User: The surface this antibody Fv covers is a patch of helices and adjoining loops on the TrpR-like protein YerC/YecD from Eubacteriales.

Target: MTKQPDERKALLFSAVLSLKTPEECENFFCDLCTKTELREMTKRLWAAKLILEGKKYSEIVEETGLSTATITRVNGSLRDGSEGYMTVLSRILKNTEEGK

Starting design: VH: DVQLQESGPSLVKPSQTLSLTCSVTGDSISAGEWSWIRKFPGNRLEYMGYVGGEDDTHYNPSLKSRISITRDTSKNQYYLDLNSVTTEDTATYYCANNFLQYWGQGTLVTVSA VL: DIVLTQSPATLSVTPGNSVSLSCRASQSRSGLFHWYQQKSHESPRLLIKAVNLRSSGIPSRFSGSGSGTDFTLSINSVETEDFGMYFCQQENKKRYTFGGGTKLEIK

Backbone model:
Amino acid sequence: MTKQPDERKALLFSAVLSLKTPEECENFFCDLCTKTELREMTKRLWAAKLILEGKKYSEIVEETGLSTATITRVNGSLRDGSEGYMTVLSRILKNTEEGK
Amino acid sequence: DVQLQESGPSLVKPSQTLSLTCSVTGDSISAGEWSWIRKFPGNRLEYMGYVGGEDDTHYNPSLKSRISITRDTSKNQYYLDLNSVTTEDTATYYCANNFLQYWGQGTLVTVSA
Amino acid sequence: DIVLTQSPATLSVTPGNSVSLSCRASQSRSGLFHWYQQKSHESPRLLIKAVNLRSSGIPSRFSGSGSGTDFTLSINSVETEDFGMYFCQQENKKRYTFGGGTKLEIK
């Protein structure tokens, strides 16, 4: 009876999928992450959003404070990664456009 | 807004090198991905490749032996060199930025003897 | 590489009517799928990115949809300035391919 690394990943993904409100998200990620880790994650996701919106890299630097090297890596993940950014952002941006 | 403008010869002889320049205003080419695309007679589009930060390049495998994309960040320009051209390389050549959101006006290059 | 097949090759429409343009991918795609318009004597213009996100300045009569291998560009109430060529495009691991295009022309 040996715990596998895949079991730990499965638990994390199940936990994330169980979150239902912004308050639940904030509480869970604040417990799981340091404040610095969470801040960096939010900046990277925001940068991915701005890249999809067609913002210039100089504007993304100004708005997020991220280096151009980090923005380049986010762009690489957005376009040549696991499609995680595209899947989530296309859902979120479509809902915002429809919602008003 | 980002603006891109292609320049270079409109006529090139077979076996020569096709060399084009893209001049960019409204954004710096020191970061991001800066692409070349061509459109053949008959409306077929082909992605050729890009140059990016730290001179990172990516080329369409069908062109990899003949293509070079370079940049000069001090002039905010990037370049296409396509070696050993044939009449099949006759096309309208475009430069474009990241996600191909902004395109130049295009320049027709005819390859003929 | 992924092949994109657009249909029909030509679509004749009276202004005011609505149309749908089809693009089929040889492999399933989930997000890096885009639509371009090209009018005579102009460069391509990005209409829709990431399947269904309108590019800045694109009128709301343009919309994109689809999943898997089947993608659609819809134009509600076609206007005279909409006639021209339409291309679908995908990228996968920085490999870009375009569809063969659909010509939208006045009936």
């Amino acid at each position: 009876m040996t715990k596998q690394p895949d079991e730990r990943k499965a638990l994390l993904f199940s936990a994330v999928l169980s979150l239902k409100t912004p308050e639940e998200c904030e509480n869970f990620f604040c417990d799981l992450c340091t404040k610095t880790e969470l801040r960096e994650m939010t900046k990277r996701l925001w940068a991915a959003k701005l890249i999809l919106e067609g913002k210039k890299y100089s504007e993304i630097v100004e708005e997020t404070g991220l280096s151009t090297a980090t923005i380049t890596r986010v762009n690489g993940s957005l376009r040549d990664g696991s499609e995680g950014y595209m899947t989530v952002l296309s859902r979120i941006l479509k809902n915002t456009e429809e919602g008003k | 807004d980002v603006q891109l403008q292609e320049s270079g010869p409109s006529l090139v002889k077979p076996s020569q090198t096709l060399s084009l320049t893209c001049s960019v205003t409204g954004d710096s080419i020191s970061a991001g991905e800066w692409s070349w695309i061509r459109k053949f007679p008959g409306n077929r589009l082909e992605y050729m490749g890009y140059v990016g930060g730290e001179d990172d390049t990516h080329y369409n495998p069908s062109l990899k032996s003949r293509i070079s994309i370079t940049r000069d960040t001090s002039k905010n320009q990037y370049y296409l060199d396509l070696n050993s051209v044939t009449t099949e390389d006759t096309a309208t050549y475009y430069c474009a930025n990241n996600f191909l959101q902004y395109w130049g006006q295009g320049t027709l290059v005819t390859v003929s003897a | 590489d992924i092949v994109l097949t657009q249909s029909p090759a030509t679509l004749s429409v009276t202004p005011g009517n609505s149309v749908s343009l089809s693009c089929r991918a040889s492999q399933s795609r989930s997000g890096l799928f885009h639509w371009y318009q090209q009018k005579s004597h102009e460069s391509p213009r990005l209409l829709i990115k990431a399947v269904n996100l309108r590019s800045s300045g694109i009128p709301s009569r343009f919309s994109g949809s689809g999943s898997g291998t089947d993608f659609t560009l819809s134009i509600n109430s076609v206007e005279t300035e909409d006639f021209g060529m339409y291309f679908c495009q995908q990228e996968n691991k920085k490999r870009y391919t375009f569809g063969g295009g659909t010509k939208l022309e006045i009936k």

What holds them together?

Expert: All structures and outcomes here come from a prediction model, without measurement. H: and L: mark the binder's heavy and light chains, each numbered sequentially; target residues have no prefix. H:Phe99 in CDR-H3 rests against Ile51, Leu52, Leu78 and Arg79, while H:Glu33 and L:Glu91 form salt bridges with Arg79.

User: The first design swaps H:Ala31 to His, H:Gln101 to His, L:Asn52 to Ser and L:Asn92 to Tyr. The alanine touches Tyr57 and Thr68, the glutamine grazes Glu53 and Gly54, L:Asn52 grazes Ser90 and Lys94, and L:Asn92 has no lasting contact. What happens?

Expert: Predicted affinity rises, and all four swaps carry forward. H:His31 keeps the alanine's partners, H:His101 hydrogen-bonds to the Leu52 backbone, and L:Ser52 meets Lys94. The backbone bond may help, but no swap is isolated.

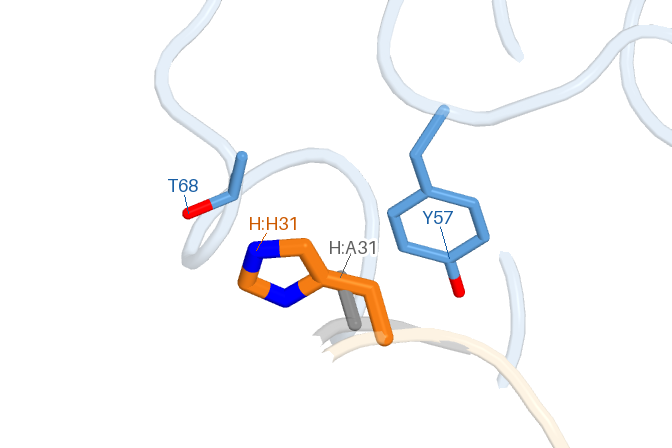
H:Ala31 to His beside Tyr57 and Thr68, with the old side chain gray, the new one orange and target residues blue. These views use one predicted model apiece and draw its polar contacts as dashes; some don't hold up in repeat predictions, and the text doesn't count them.

User: What about H:Phe99 to Met, in that largely hydrophobic site, with L:Glu91 to Thr, at the CDR-L3 salt bridge to Arg79?

Expert: The calculation strongly disfavors them and finds no reliable pose. Removing an aromatic ring and a charge near Arg79 together may be too much.

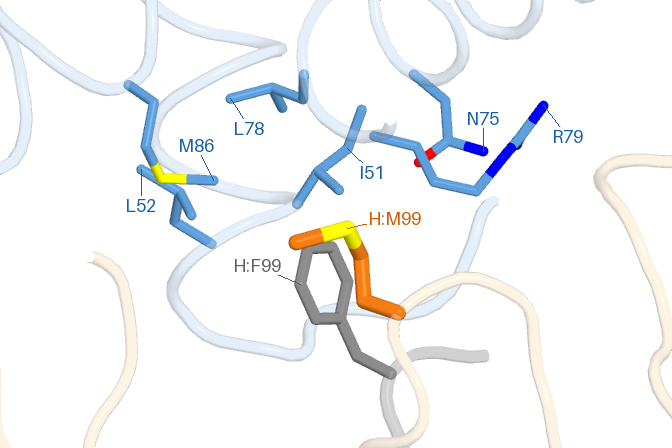
H:Phe99 to Met among Ile51, Leu52, Leu78 and Arg79.

User: Take H:Gly32 to Glu, H:Phe99 to Tyr, L:Leu53 to Ile and L:Lys93 to Arg. The glycine brushes Tyr57, the phenylalanine occupies its usual site, the leucine contacts Leu93 and Lys94, and the lysine skims Asp80.

Expert: The predicted effect is strongly negative. The binder cannot be placed with confidence, so contacts cannot identify a cause.

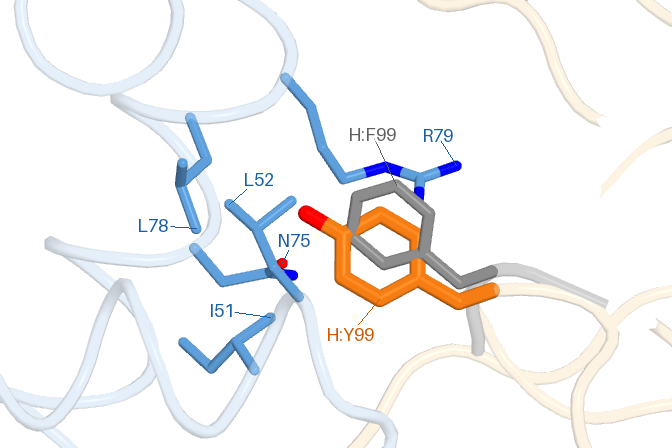
H:Phe99 to Tyr near Ile51, Leu52, Leu78 and Arg79.

User: Suppose H:Phe99 to Tyr comes with H:Gly26 to Lys, H:Asp27 to Gly and H:Gly32 to Asn. In CDR-H1, H:Gly26 bonds to Lys56 through its backbone, and H:Asp27 leans on that lysine.

Expert: This is a far poorer predicted binder, again without a dependable pose. Both tyrosine designs also replace H:Gly32, so the added hydroxyl cannot be singled out.

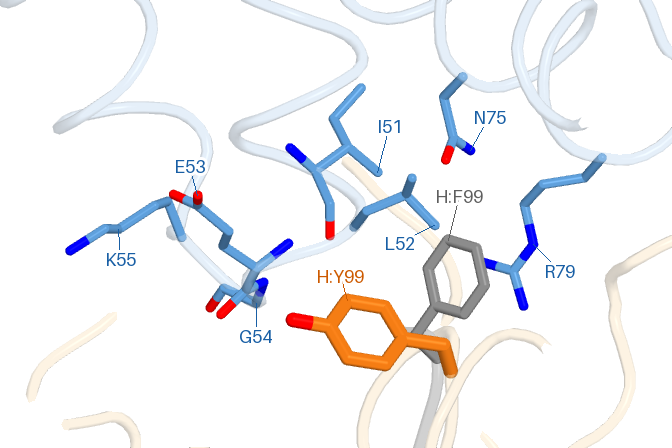
H:Phe99 to Tyr, laid onto the earlier design's pose, near Ile51, Leu52 and Arg79.

User: How about H:Glu33 to Asp and L:Gly31 to Ala? The glutamate pairs with Arg79, and the glycine just reaches Met86.

Expert: Predicted affinity is about level, so neither is kept. The shorter acid retains the salt bridge and bonds to Asn75, while the alanine still only grazes Met86. Contacts around Arg79 shift without evident benefit.

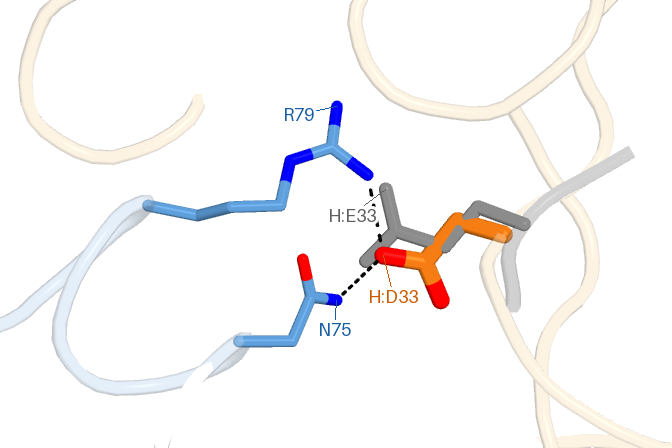
H:Glu33 to Asp with Asn75 and Arg79.

User: And H:Glu33 to Asp with L:Leu32 to Ser? That CDR-L1 leucine lies against Arg79 and Met86.

Expert: The pair is computed to be favorable and becomes the best design so far. H:Asp33 engages Asn75 and Arg79, while the serine only skims Glu83 and Met86. H:Tyr50 now meets Arg79, and L:Glu91 loses its salt bridge. A smaller neighbor may let the arginine settle against the heavy chain.

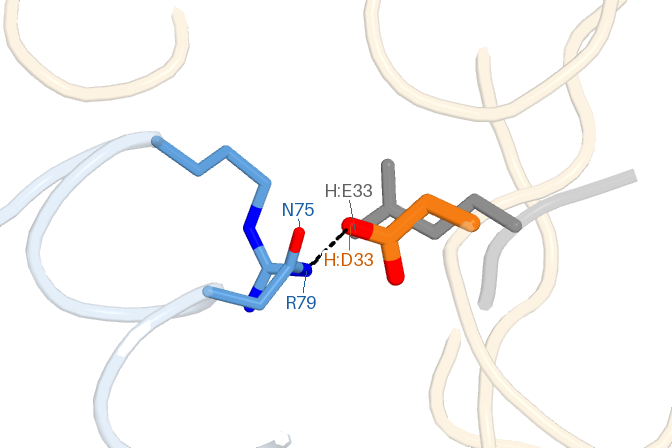
H:Glu33 to Asp beside Asn75 and Arg79.

User: What if L:Ser32 to Leu reverses that swap, alongside H:Asp56 to Asn, which has no stable target contact?

Expert: Predicted affinity falls. The leucine's contacts and the L:Glu91 salt bridge return, but backbone bonds from L:Ser52 and L:Arg54 to Asn95 disappear. Since H:Asn56 also stays clear of the target, the leucine is the likelier cause.

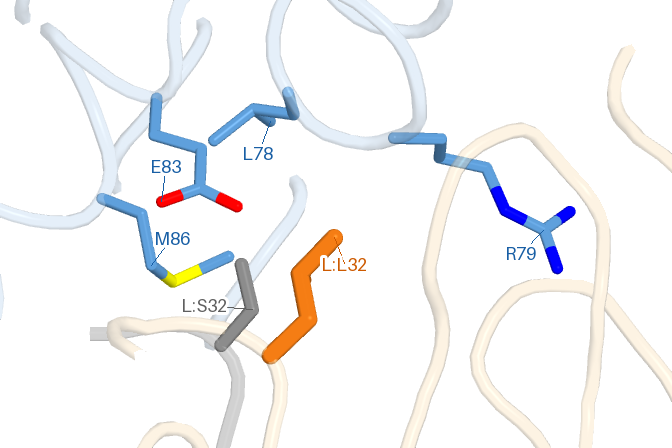
L:Ser32 to Leu near Arg79, Glu83 and Met86.

User: Consider H:His31 to Asp and H:Phe99 to Met. The histidine touches Tyr57 and Thr68; the phenylalanine touches Ile51, Leu78 and Arg79.

Expert: The predicted effect is neutral, and neither is adopted. The aspartate keeps only Tyr57, but methionine reaches the same partners as the ring. A flexible hydrophobic chain apparently serves in this setting.

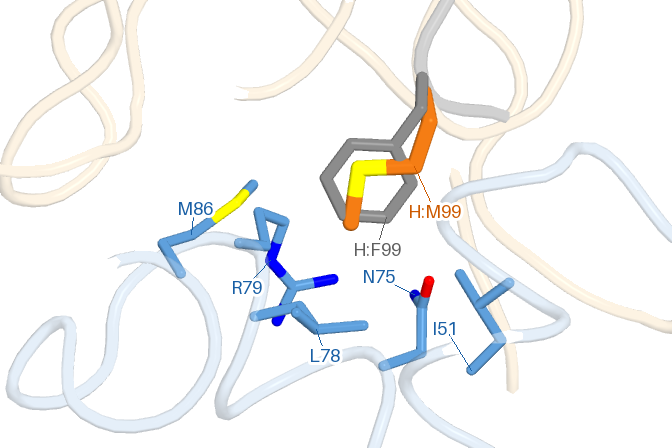
H:Phe99 to Met among Ile51, Leu78 and Arg79.

User: Another design swaps H:Asn98 to Leu, L:Gly31 to Leu, L:Lys49 to Leu and L:Lys94 to Asn. The asparagine bonds to Asn75, the glycine skims Met86, Thr87 and Ser90, framework L:Lys49 rests on Leu52, and L:Lys94 pairs with Asp80.

Expert: It is computed to be highly unfavorable. L:Leu31 reaches Glu83 and Thr87, and L:Leu49 stays on Leu52, but the Asp80 salt bridge goes. H:Leu98 trades the Asn75 bond for packing on Arg79, which H:Phe99 no longer touches. Lost polar pairing may contribute.

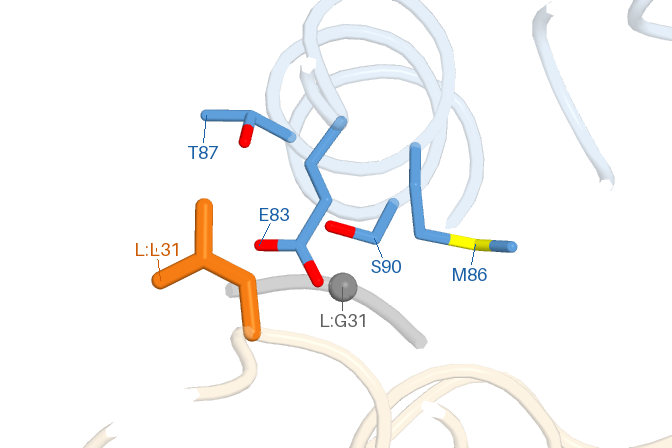
L:Gly31 to Leu near Glu83, Met86, Thr87 and Ser90.

User: What does L:Lys94 to Gly do alone, at that Asp80 salt bridge?

Expert: It gives a better predicted binder and is kept. The glycine's backbone hydrogen-bonds to the backbone of Arg79. Its flexibility probably lets CDR-L3 approach more closely, outweighing the lost charge pair.

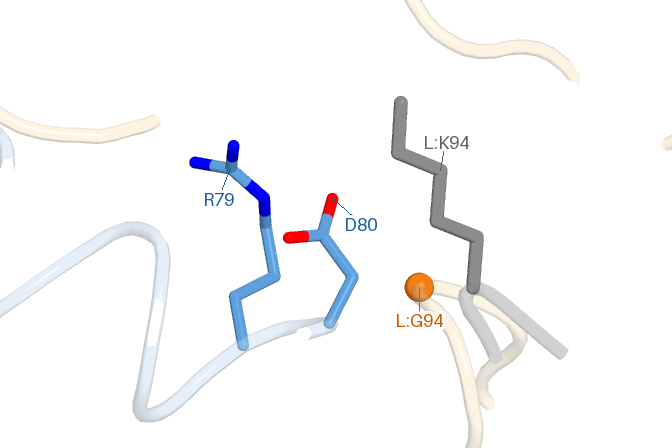
L:Lys94 to Gly beside Arg79 and Asp80.

User: Then H:Asn98 to Phe with L:Gly31 to Ala? The asparagine bonds to Asn75, and the glycine brushes Met86 and Ser90.

Expert: The calculation disfavors this design. The alanine packs against Met86 and the new ring against Arg79, but a phenyl group cannot replace the hydrogen bond to Asn75, a plausible cost.

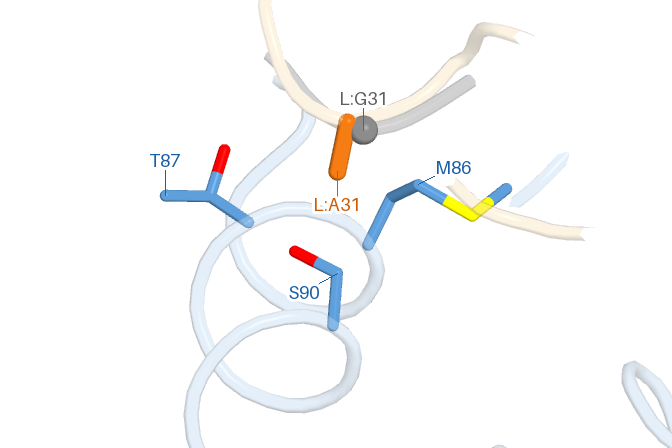
L:Gly31 to Ala near Met86, Thr87 and Ser90.

User: And H:Asn98 to Phe with H:Phe99 to Met, changing both the Asn75 partner and its neighbor on Ile51, Leu78 and Arg79?

Expert: Predicted affinity falls sharply. The Asn75 bond is lost, and H:Phe98 contacts Arg79 while H:Met99 keeps only Ile51 and Leu78. Methionine may suffice only while its surroundings hold the arginine suitably.

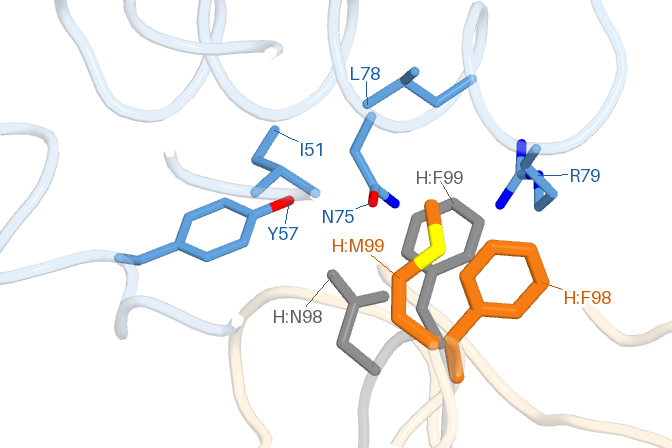
H:Asn98 to Phe and H:Phe99 to Met near Ile51, Asn75, Leu78 and Arg79.

User: How does H:Gly32 to Asp fare by itself? The glycine hardly contacts Tyr57.

Expert: Its predicted effect is severely negative, with no trustworthy pose. Glu and Asn here also accompanied lost poses, suggesting that the position lacks room for these side chains or needs glycine's backbone freedom.

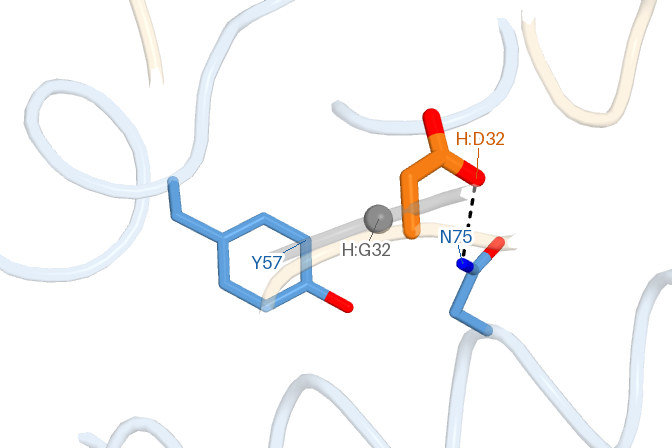
H:Gly32 to Asp near Tyr57 and Asn75.

User: What of H:His58 to Ser and L:Glu91 to Thr? The CDR-H2 histidine skims Asp80, and the glutamate now only grazes Arg79, Glu83 and Met86.

Expert: The calculation favors them, and both join the best design so far. The serine has no lasting contact and the threonine only faint ones, but H:Phe99 gains Asn75 and L:Lys49 regains its bond to the Leu52 backbone. Removing an unpaired acid near Glu83 may help; when this swap appeared earlier, the glutamate still paired with Arg79.

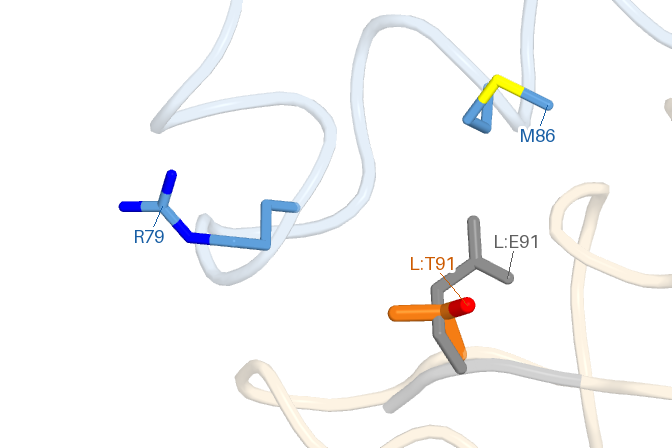
L:Glu91 to Thr near Arg79 and Met86.

User: Take L:Leu53 to Glu and L:Tyr92 to Met. The CDR-L2 leucine lies on Leu93 and Lys94, and the tyrosine now lies on Glu83.

Expert: That is a poorer predicted binder. The glutamate keeps both partners and bonds to the Lys94 backbone, while methionine scarcely reaches Glu83. Charge beside hydrophobic Leu93, or the lost aromatic packing, could be responsible.

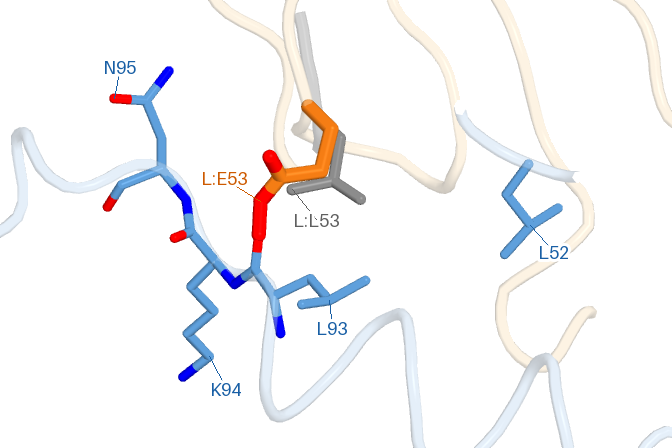
L:Leu53 to Glu near Leu93, Lys94 and Asn95.

User: What about H:Asn98 to Phe and L:Gly31 to Ala on this newer background? The asparagine still bonds to Asn75, and the glycine still brushes Met86 and Ser90.

Expert: Predicted affinity drops steeply. The alanine gains Glu83, Met86 and Thr87, but H:Phe98 again exchanges Asn75 for Arg79, and L:Ala50 leaves Leu52 and Ser90. Extra packing seems not to repay those losses.

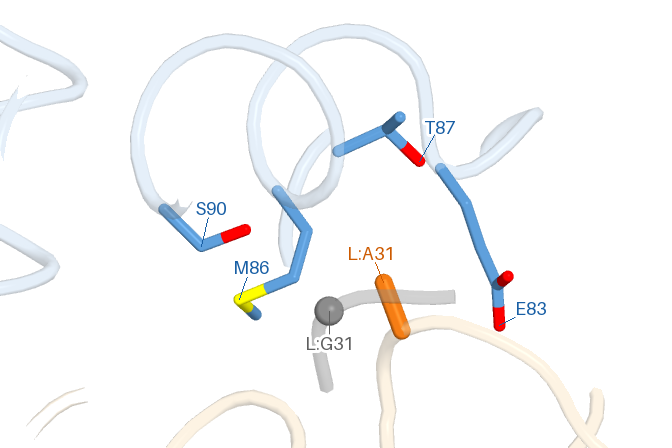
L:Gly31 to Ala near Glu83, Met86, Thr87 and Ser90.

User: Which design is best overall?

Expert: The one that added H:His58 to Ser and L:Glu91 to Thr. It also carries H:His31, H:Asp33, H:His101, L:Ser32, L:Ser52, L:Tyr92 and L:Gly94. It is a far better predicted binder than the start, with a confidently modelled interface.

Final design: VH: DVQLQESGPSLVKPSQTLSLTCSVTGDSISHGDWSWIRKFPGNRLEYMGYVGGEDDTSYNPSLKSRISITRDTSKNQYYLDLNSVTTEDTATYYCANNFLHYWGQGTLVTVSA VL: DIVLTQSPATLSVTPGNSVSLSCRASQSRSGSFHWYQQKSHESPRLLIKAVSLRSSGIPSRFSGSGSGTDFTLSINSVETEDFGMYFCQQTYKGRYTFGGGTKLEIK

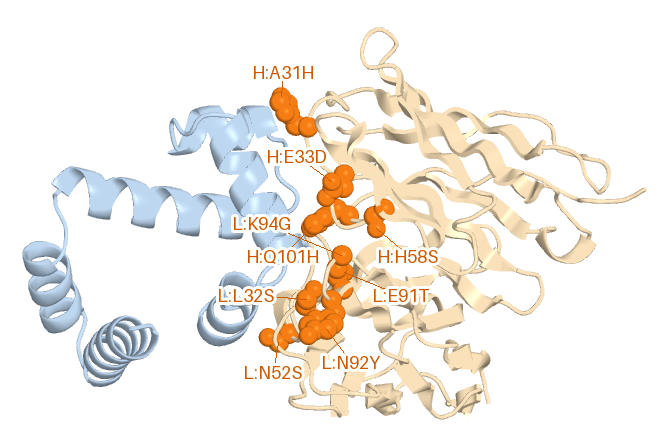
The whole final complex, with the target pale blue, the binder pale orange and side chains that differ from the start as orange spheres.

User: So what does this target want from a binder?

Expert: The predictions favor an interface built around Arg79, with an acid at H:Asp33, a ring alongside at H:Tyr50, and a backbone bond from L:Gly94. Asn75 is best served by polar partners, H:Asp33 and H:Asn98. Ile51 and Leu78 suit a hydrophobic side chain, most dependably H:Phe99. At the edges, the favored design places H:His31 on Tyr57, H:His101 at the Leu52 and Gly54 backbone, L:Leu53 on Leu93, and L:Tyr92 on Glu83, with small polar residues at L:Ser32 and L:Thr91.

The clearest thing to avoid is replacing H:Gly32. Bulky hydrophobic replacements for H:Asn98 are also consistently disfavored by the calculation, though they never appear alone.